Sequence changes in a nanobody designed against a Rhodotorula dehydratase

The target is 4a-hydroxytetrahydrobiopterin dehydratase from Rhodotorula.

Target sequence: MLAHVLSRQHGARVLSSVTQRMSSTSNAALRRQLASPESLEGLQQKGWIVASGPGEGTQKLTRDYKFPNFIEAWGFMSRVAIWAEKLNHHPEWSNVYNRVSIALTTHDEGNRLTALDVKMADRIEQLAGEQAS

Starting nanobody, numbered sequentially along the chain: DVQLQASGGGSVQAGGSLRLSCVASQNIFDFLVMGWYRQVPGSQRERVALISRTATSYAGSVEGRFTISRDNAKNSIYLQMNNLKPEDSAVYYCRADDDGNYWGQGTQVTVSS

All structures and binding changes described here are computational predictions, not experimental observations.

The first candidate combines L50T in the nanobody's CDR2 with R95S in CDR3. L50 packs against target G47 and I49, and R95 hydrogen-bonds to the backbone of target K46. The pair is predicted to impair binding, and the starting design is kept. The candidate has no reliable docked position, perhaps because both shorter side chains fall short of the target.

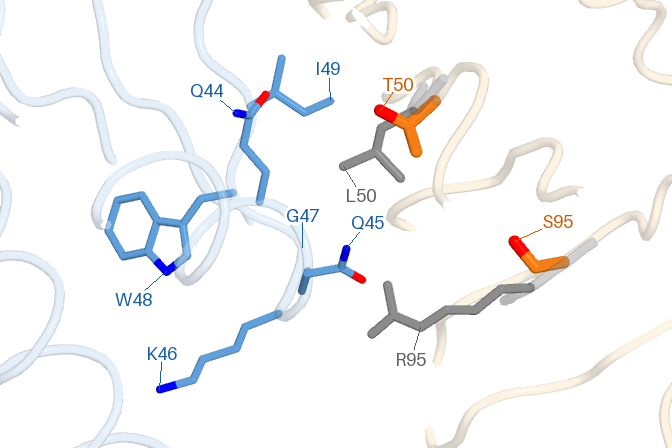
L50T and R95S near target Q45, K46, G47 and I49, with old side chains in gray, new ones in orange and target residues in blue. Throughout, dashed lines are the polar contacts of just the one model drawn; only those that persist from model to model count as bonds in the text.

R95I alone replaces the arginine that bonds to the target K46 backbone. It is predicted to be deleterious and is dropped. No dependable binding mode emerges. Isoleucine cannot donate a side-chain hydrogen bond, which suggests that the long, polar reach of arginine matters here.

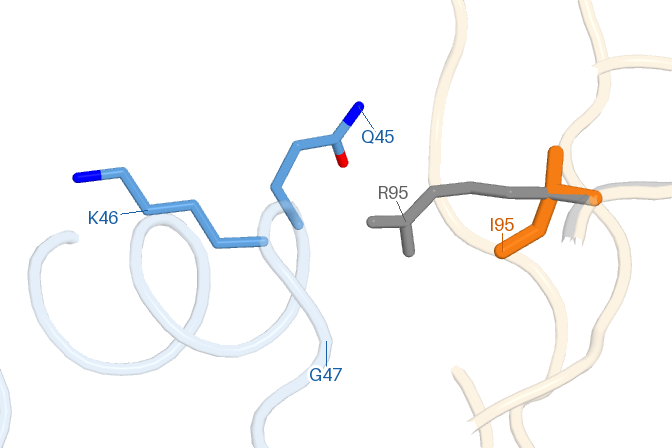
R95I, overlaid on the earlier design's pose, beside target Q45, K46 and G47.

L50F enlarges the leucine lying against target G47 and I49. The change is expected to hurt binding, so L50 stays. The nanobody's placement becomes uncertain, possibly because a rigid ring fits poorly where leucine sat.

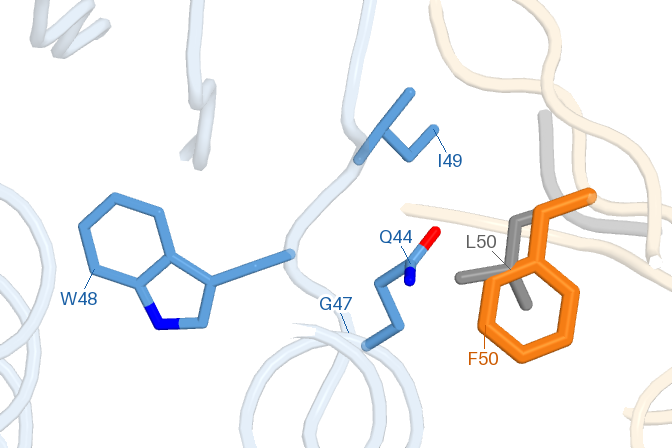
L50F with target Q44, G47, W48 and I49.

V33H alters a CDR1 residue that packs on target G47. It is computed to be unfavorable and is set aside. The complex is not modelled with confidence. Because glycine has no side chain, position 33 probably faces the target backbone closely, with little room for histidine.

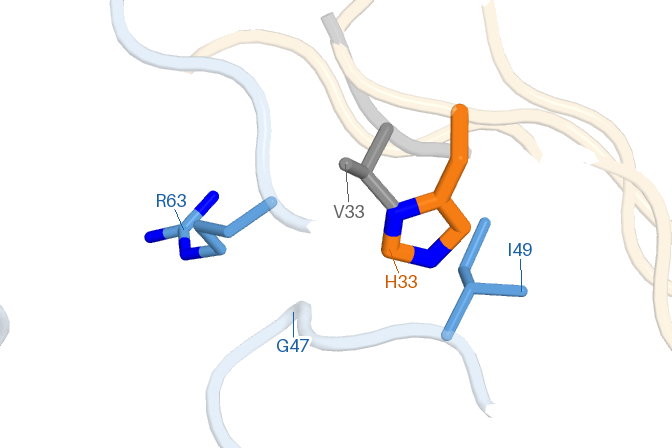
V33H with target G47, I49 and R63.

The next candidate pairs V33A, at the same contact with target G47, with D97L in CDR3, where the aspartate forms a salt bridge to target R63. Together they are predicted to improve binding, and this becomes the best design so far. A33 makes no consistent contact, and L97 only grazes target K46, G47 and R63. Elsewhere, nanobody D30 and R95 gain hydrogen bonds to target R99 and Q45, respectively, and nanobody D98 packs on target K66, while nanobody R45 and A55 lose contacts. The interface may be settling differently, but neither change can be credited alone.

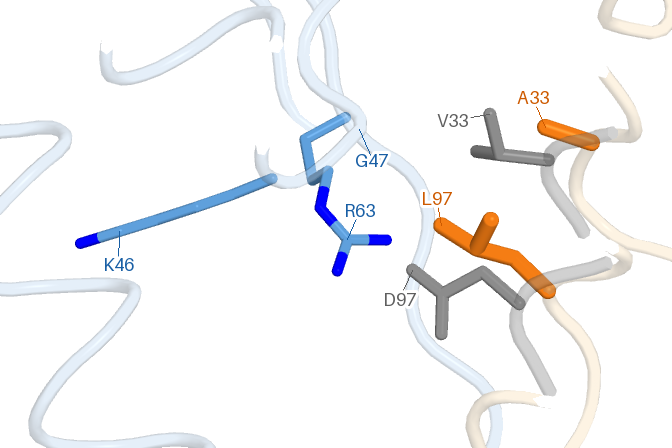
V33A and D97L with target K46, G47 and R63.

L32A shortens a CDR1 leucine that packs on target D64, Y65 and K66. It is predicted to boost binding and is carried forward. A32 touches the target only lightly, and the nanobody shifts. Its F29 now packs on target R99, and its D30 packs against and forms a salt bridge with target K66, at the cost of hydrogen bonds from nanobody Y37 and the D30 backbone. Removing bulk seems to let the neighboring loop residues reach these basic side chains.

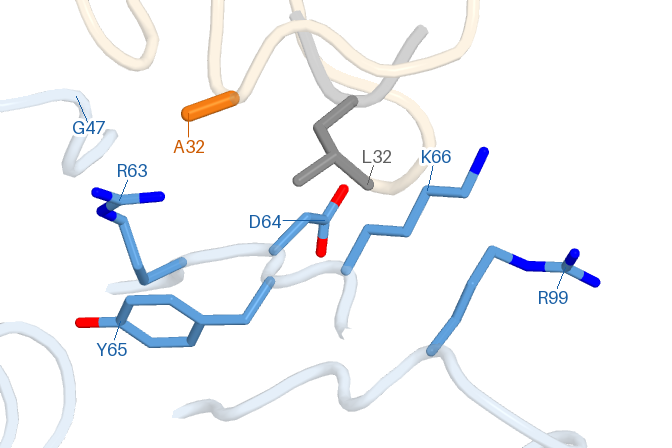
L32A with target R63, D64, Y65, K66 and R99.

T56V and S57G change adjacent CDR2 residues at the edge of the contact. T56 brushes target I49, V50 and A51, and S57 brushes target Q44, I49 and V50. The pair is predicted to be strongly beneficial, and both changes join the best design so far. V56 and G57 still make only glancing contact with the same strand, so the contacts do not explain the gain. Losing hydroxyl groups beside a nonpolar surface may help, as may the backbone freedom of glycine.

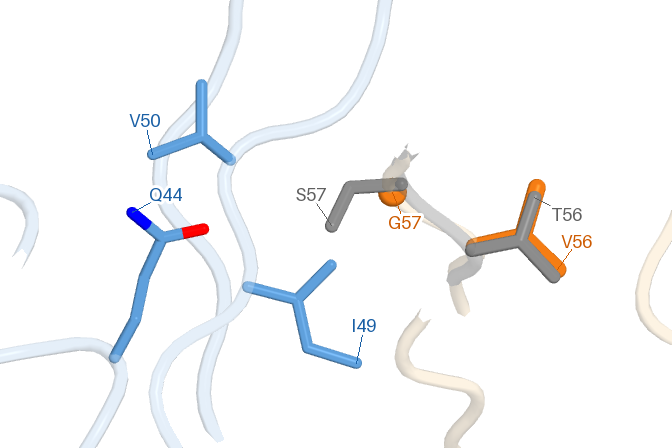
T56V and S57G with target Q44, I49 and V50.

D30A is next combined with T54K in CDR2. D30 forms salt bridges with target K66 and R99, and T54 hydrogen-bonds to target D64. The candidate is predicted to diminish binding and is not kept. A30 hardly reaches target K66, while K54 leaves target D64 for S94 and S101. Nanobody A55, R95 and L97 also lose contacts. Giving up either the charge pairing or the short hydrogen bond could account for the result.

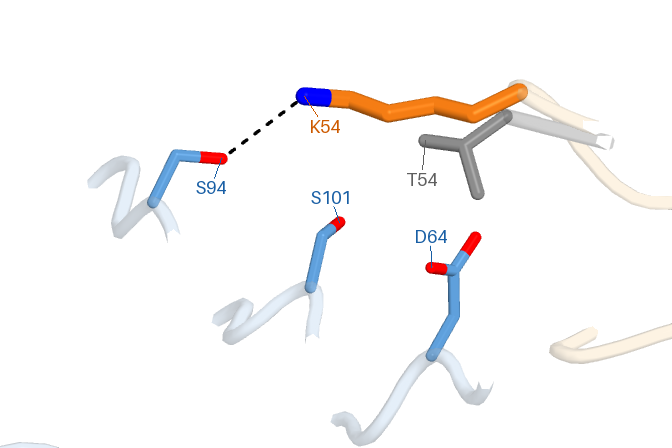
T54K with target D64, S94 and S101.

A32P and L50V alter an alanine that skims target R63 and D64 and the leucine that packs on target I49. The combination is computed to be unfavorable, leaving the best design so far unchanged. P32 packs on target D64 and V50 still meets target I49, but nanobody A55, R95 and L97 lose their respective contacts with target I49, Q45 and K46. A stiffer CDR1 or a shorter side chain at 50 may seat the nanobody less well.

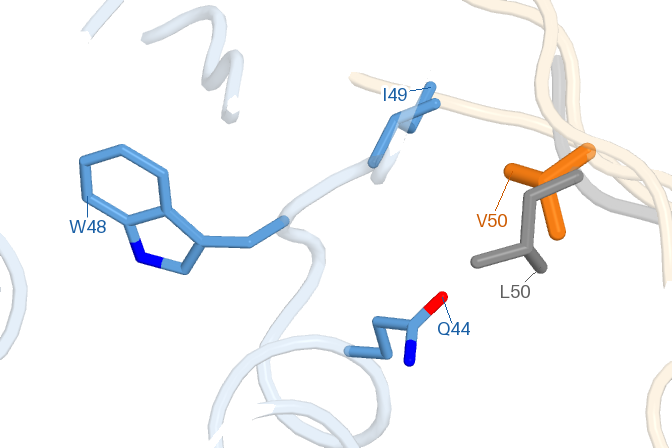
L50V with target Q44, W48 and I49.

F29Y adds a hydroxyl to the ring packed on target R99, and G57A adds a methyl where glycine lightly touches target I49 and V50. This candidate is predicted to impair binding substantially and is discarded. Y29 keeps its packing, A57 remains peripheral, and nanobody A33 and R53 gain contacts. However, nanobody R95 loses its hydrogen bonds to target Q45, and nanobody A55 leaves target I49. A need for glycine at 57 would fit, although F29Y could also be responsible.

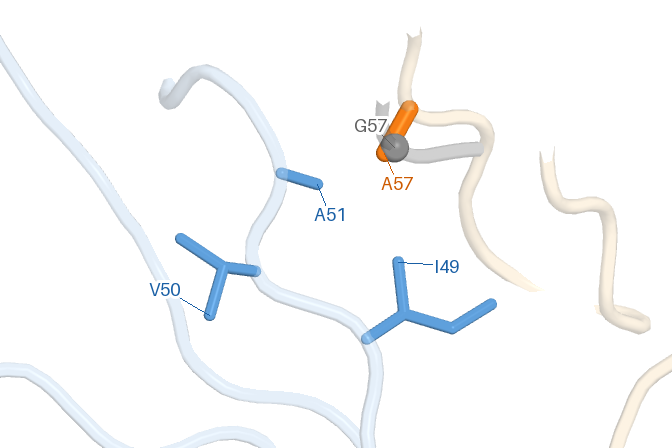
G57A with target I49, V50 and A51.

R53Y and Y58F both lie in CDR2. R53 bonds through its backbone to target D64 and sits near the like charge of target R99, while Y58 just reaches target V50. The pair is predicted to be neutral and is not adopted. Y53 keeps the backbone bond without the repulsion, and F58 stays marginal. Nanobody S52 and T54 gain contacts with target D64, whereas nanobody F29, D30 and A55 lose packing, so gains and losses may cancel.

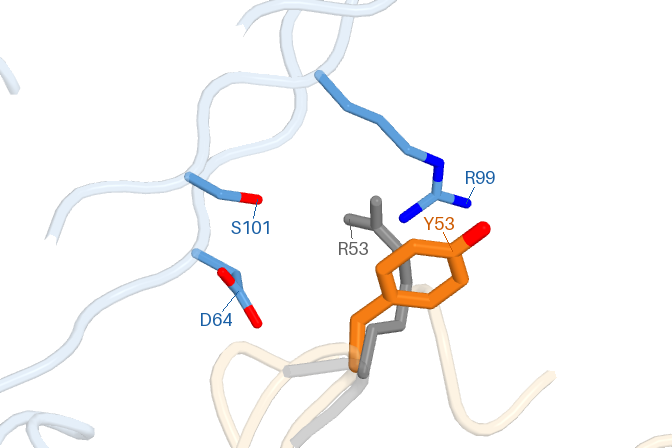
R53Y with target D64, R99 and S101.

T54R and V56W enlarge the threonine bonded to target D64 and the valine bordering target I49, V50 and A51. They are expected to hurt binding considerably, and neither is retained. R54 bonds to target S94 and S101 instead of D64, and W56 adds no firm contact despite its size. Nanobody A55 loses its packing on target I49, and nanobody R95 loses a bond to target Q45. As with lysine, a long residue at 54 appears to overshoot the aspartate, however complementary its charge.

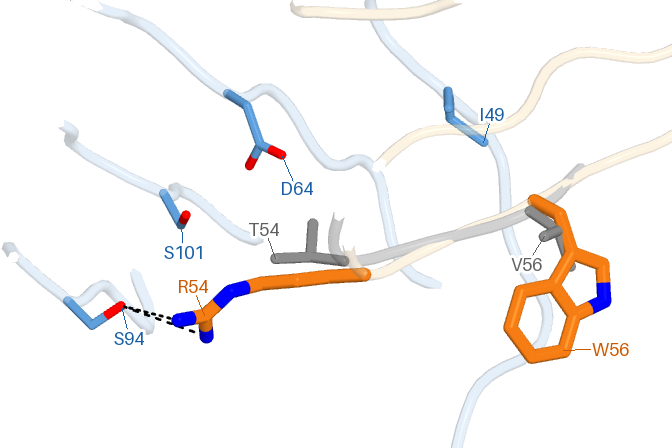
T54R and V56W with target I49, D64, S94 and S101.

A33D puts a charge on the alanine lying loosely against target G47 and I49. It is predicted to be strongly deleterious, so A33 remains. No reliable complex is obtained. A carboxylate would probably be costly to bury here, and together with V33H this points to a small, nonpolar residue at 33.

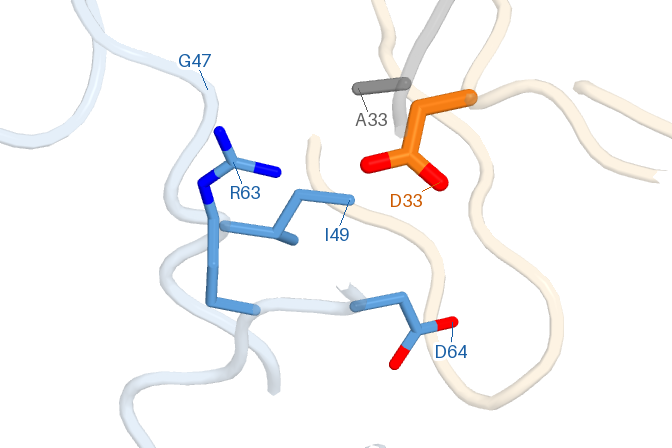
A33D with target G47, I49, R63 and D64.

L50F returns, now with I51K. L50 packs on target I49, which the neighboring I51 only brushes. The candidate is predicted to diminish binding sharply and is dropped. Its docking is uncertain, as it was for L50F alone. Position 51 usually points into a nanobody's core, so lysine may also disturb the fold beneath CDR2.

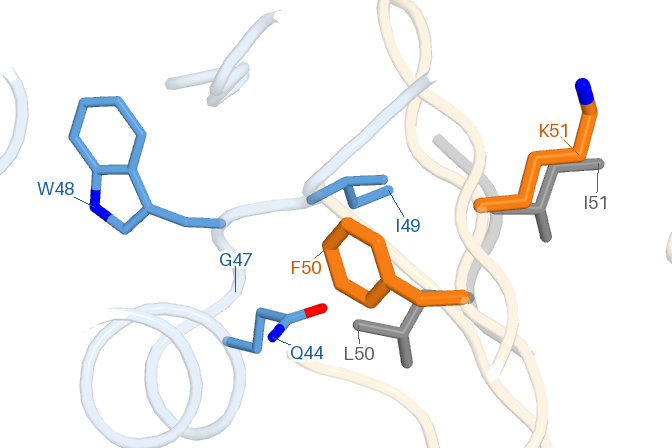
L50F and I51K, overlaid on the earlier design's pose, with target Q44, G47, W48 and I49.

T54W changes only the threonine that hydrogen-bonds to target D64. It is computed to be unfavorable, and T54 is kept. W54 packs on and bonds to target S101, while the bond to target D64 and the packing of nanobody A55 on target I49 disappear. Lysine, arginine and tryptophan all make this exchange of partners, suggesting that contact with target S101 does not make up for losing the compact threonine's fit.

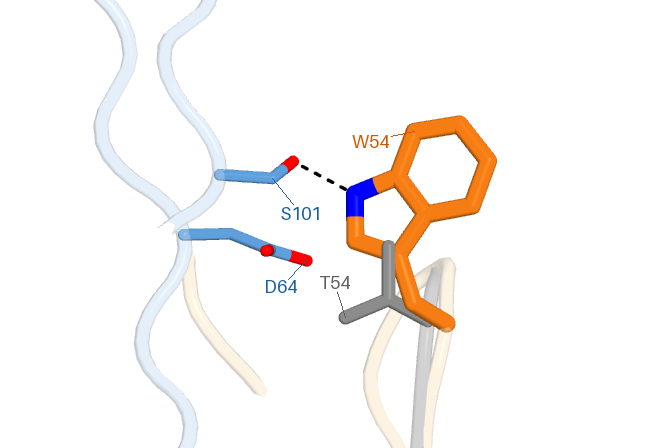
T54W with target D64 and S101.

I51L swaps the isoleucine in faint contact with target I49 for its isomer. It is predicted to impair binding and is not carried forward. L51 touches the target just as faintly, so the contacts offer no explanation. The branching of isoleucine may better support CDR2 from within.

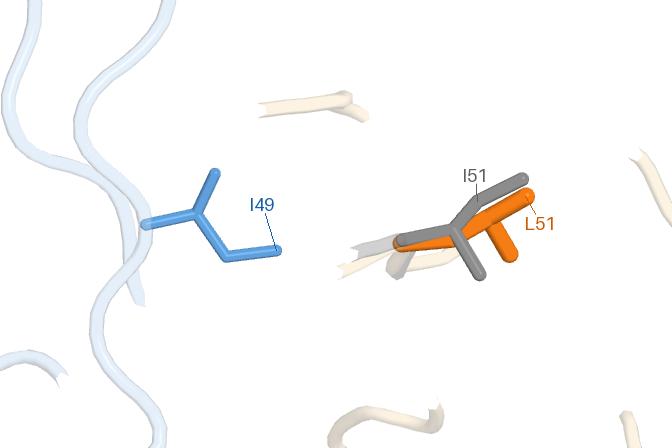
I51L with target I49.

L50V and I51L together change the residue packed on target I49 and the neighbor that grazes it. The pair is expected to hurt binding markedly and is set aside. Both local contacts persist, but nanobody D30 loses its salt bridge to target R99, and nanobody R95 loses a hydrogen bond to target Q45. The penalty exceeds that of I51L alone, which suggests that shortening L50 carries its own cost.

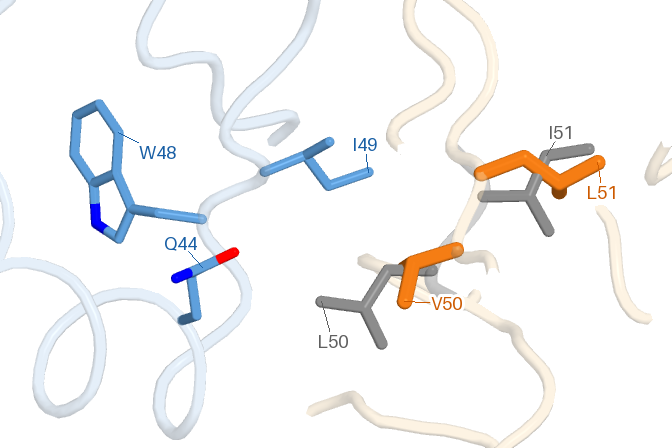
L50V and I51L with target Q44, W48 and I49.

The best design overall carries L32A, V33A, T56V, S57G and D97L. It is predicted to bind far better than the starting nanobody, and its interface is modelled with confidence.

Final nanobody: DVQLQASGGGSVQAGGSLRLSCVASQNIFDFAAMGWYRQVPGSQRERVALISRTAVGYAGSVEGRFTISRDNAKNSIYLQMNNLKPEDSAVYYCRALDDGNYWGQGTQVTVSS

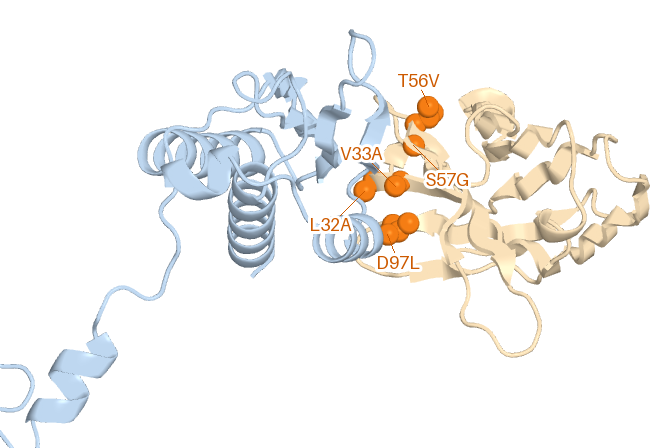
The final complex, with the target in pale blue, the nanobody in pale orange and the side chains that differ from the start as orange spheres.

The predictions favor a binder that covers target I49 with modest nonpolar side chains and surrounds it with well-placed polar contacts. Nanobody L50 and A55 pack on target I49, with I51 probably supporting them. On one side, nanobody R95 hydrogen-bonds to target Q45, L97 packs on target K46, and framework R47, which was never varied, engages target E41 and Q44. On the other, the compact nanobody T54 and the backbone at 53 bond to target D64, the acidic D30 pairs with target K66 and R99, and the aromatic F29 lies on target R99.

Small residues are favored at nanobody positions 32 and 33, as is the combination of valine and glycine at 56 and 57. The predictions argue against bulk or charge at 33, long or large side chains at 54, replacing L50 or I51 even with similar residues, and removing the arginine at 95.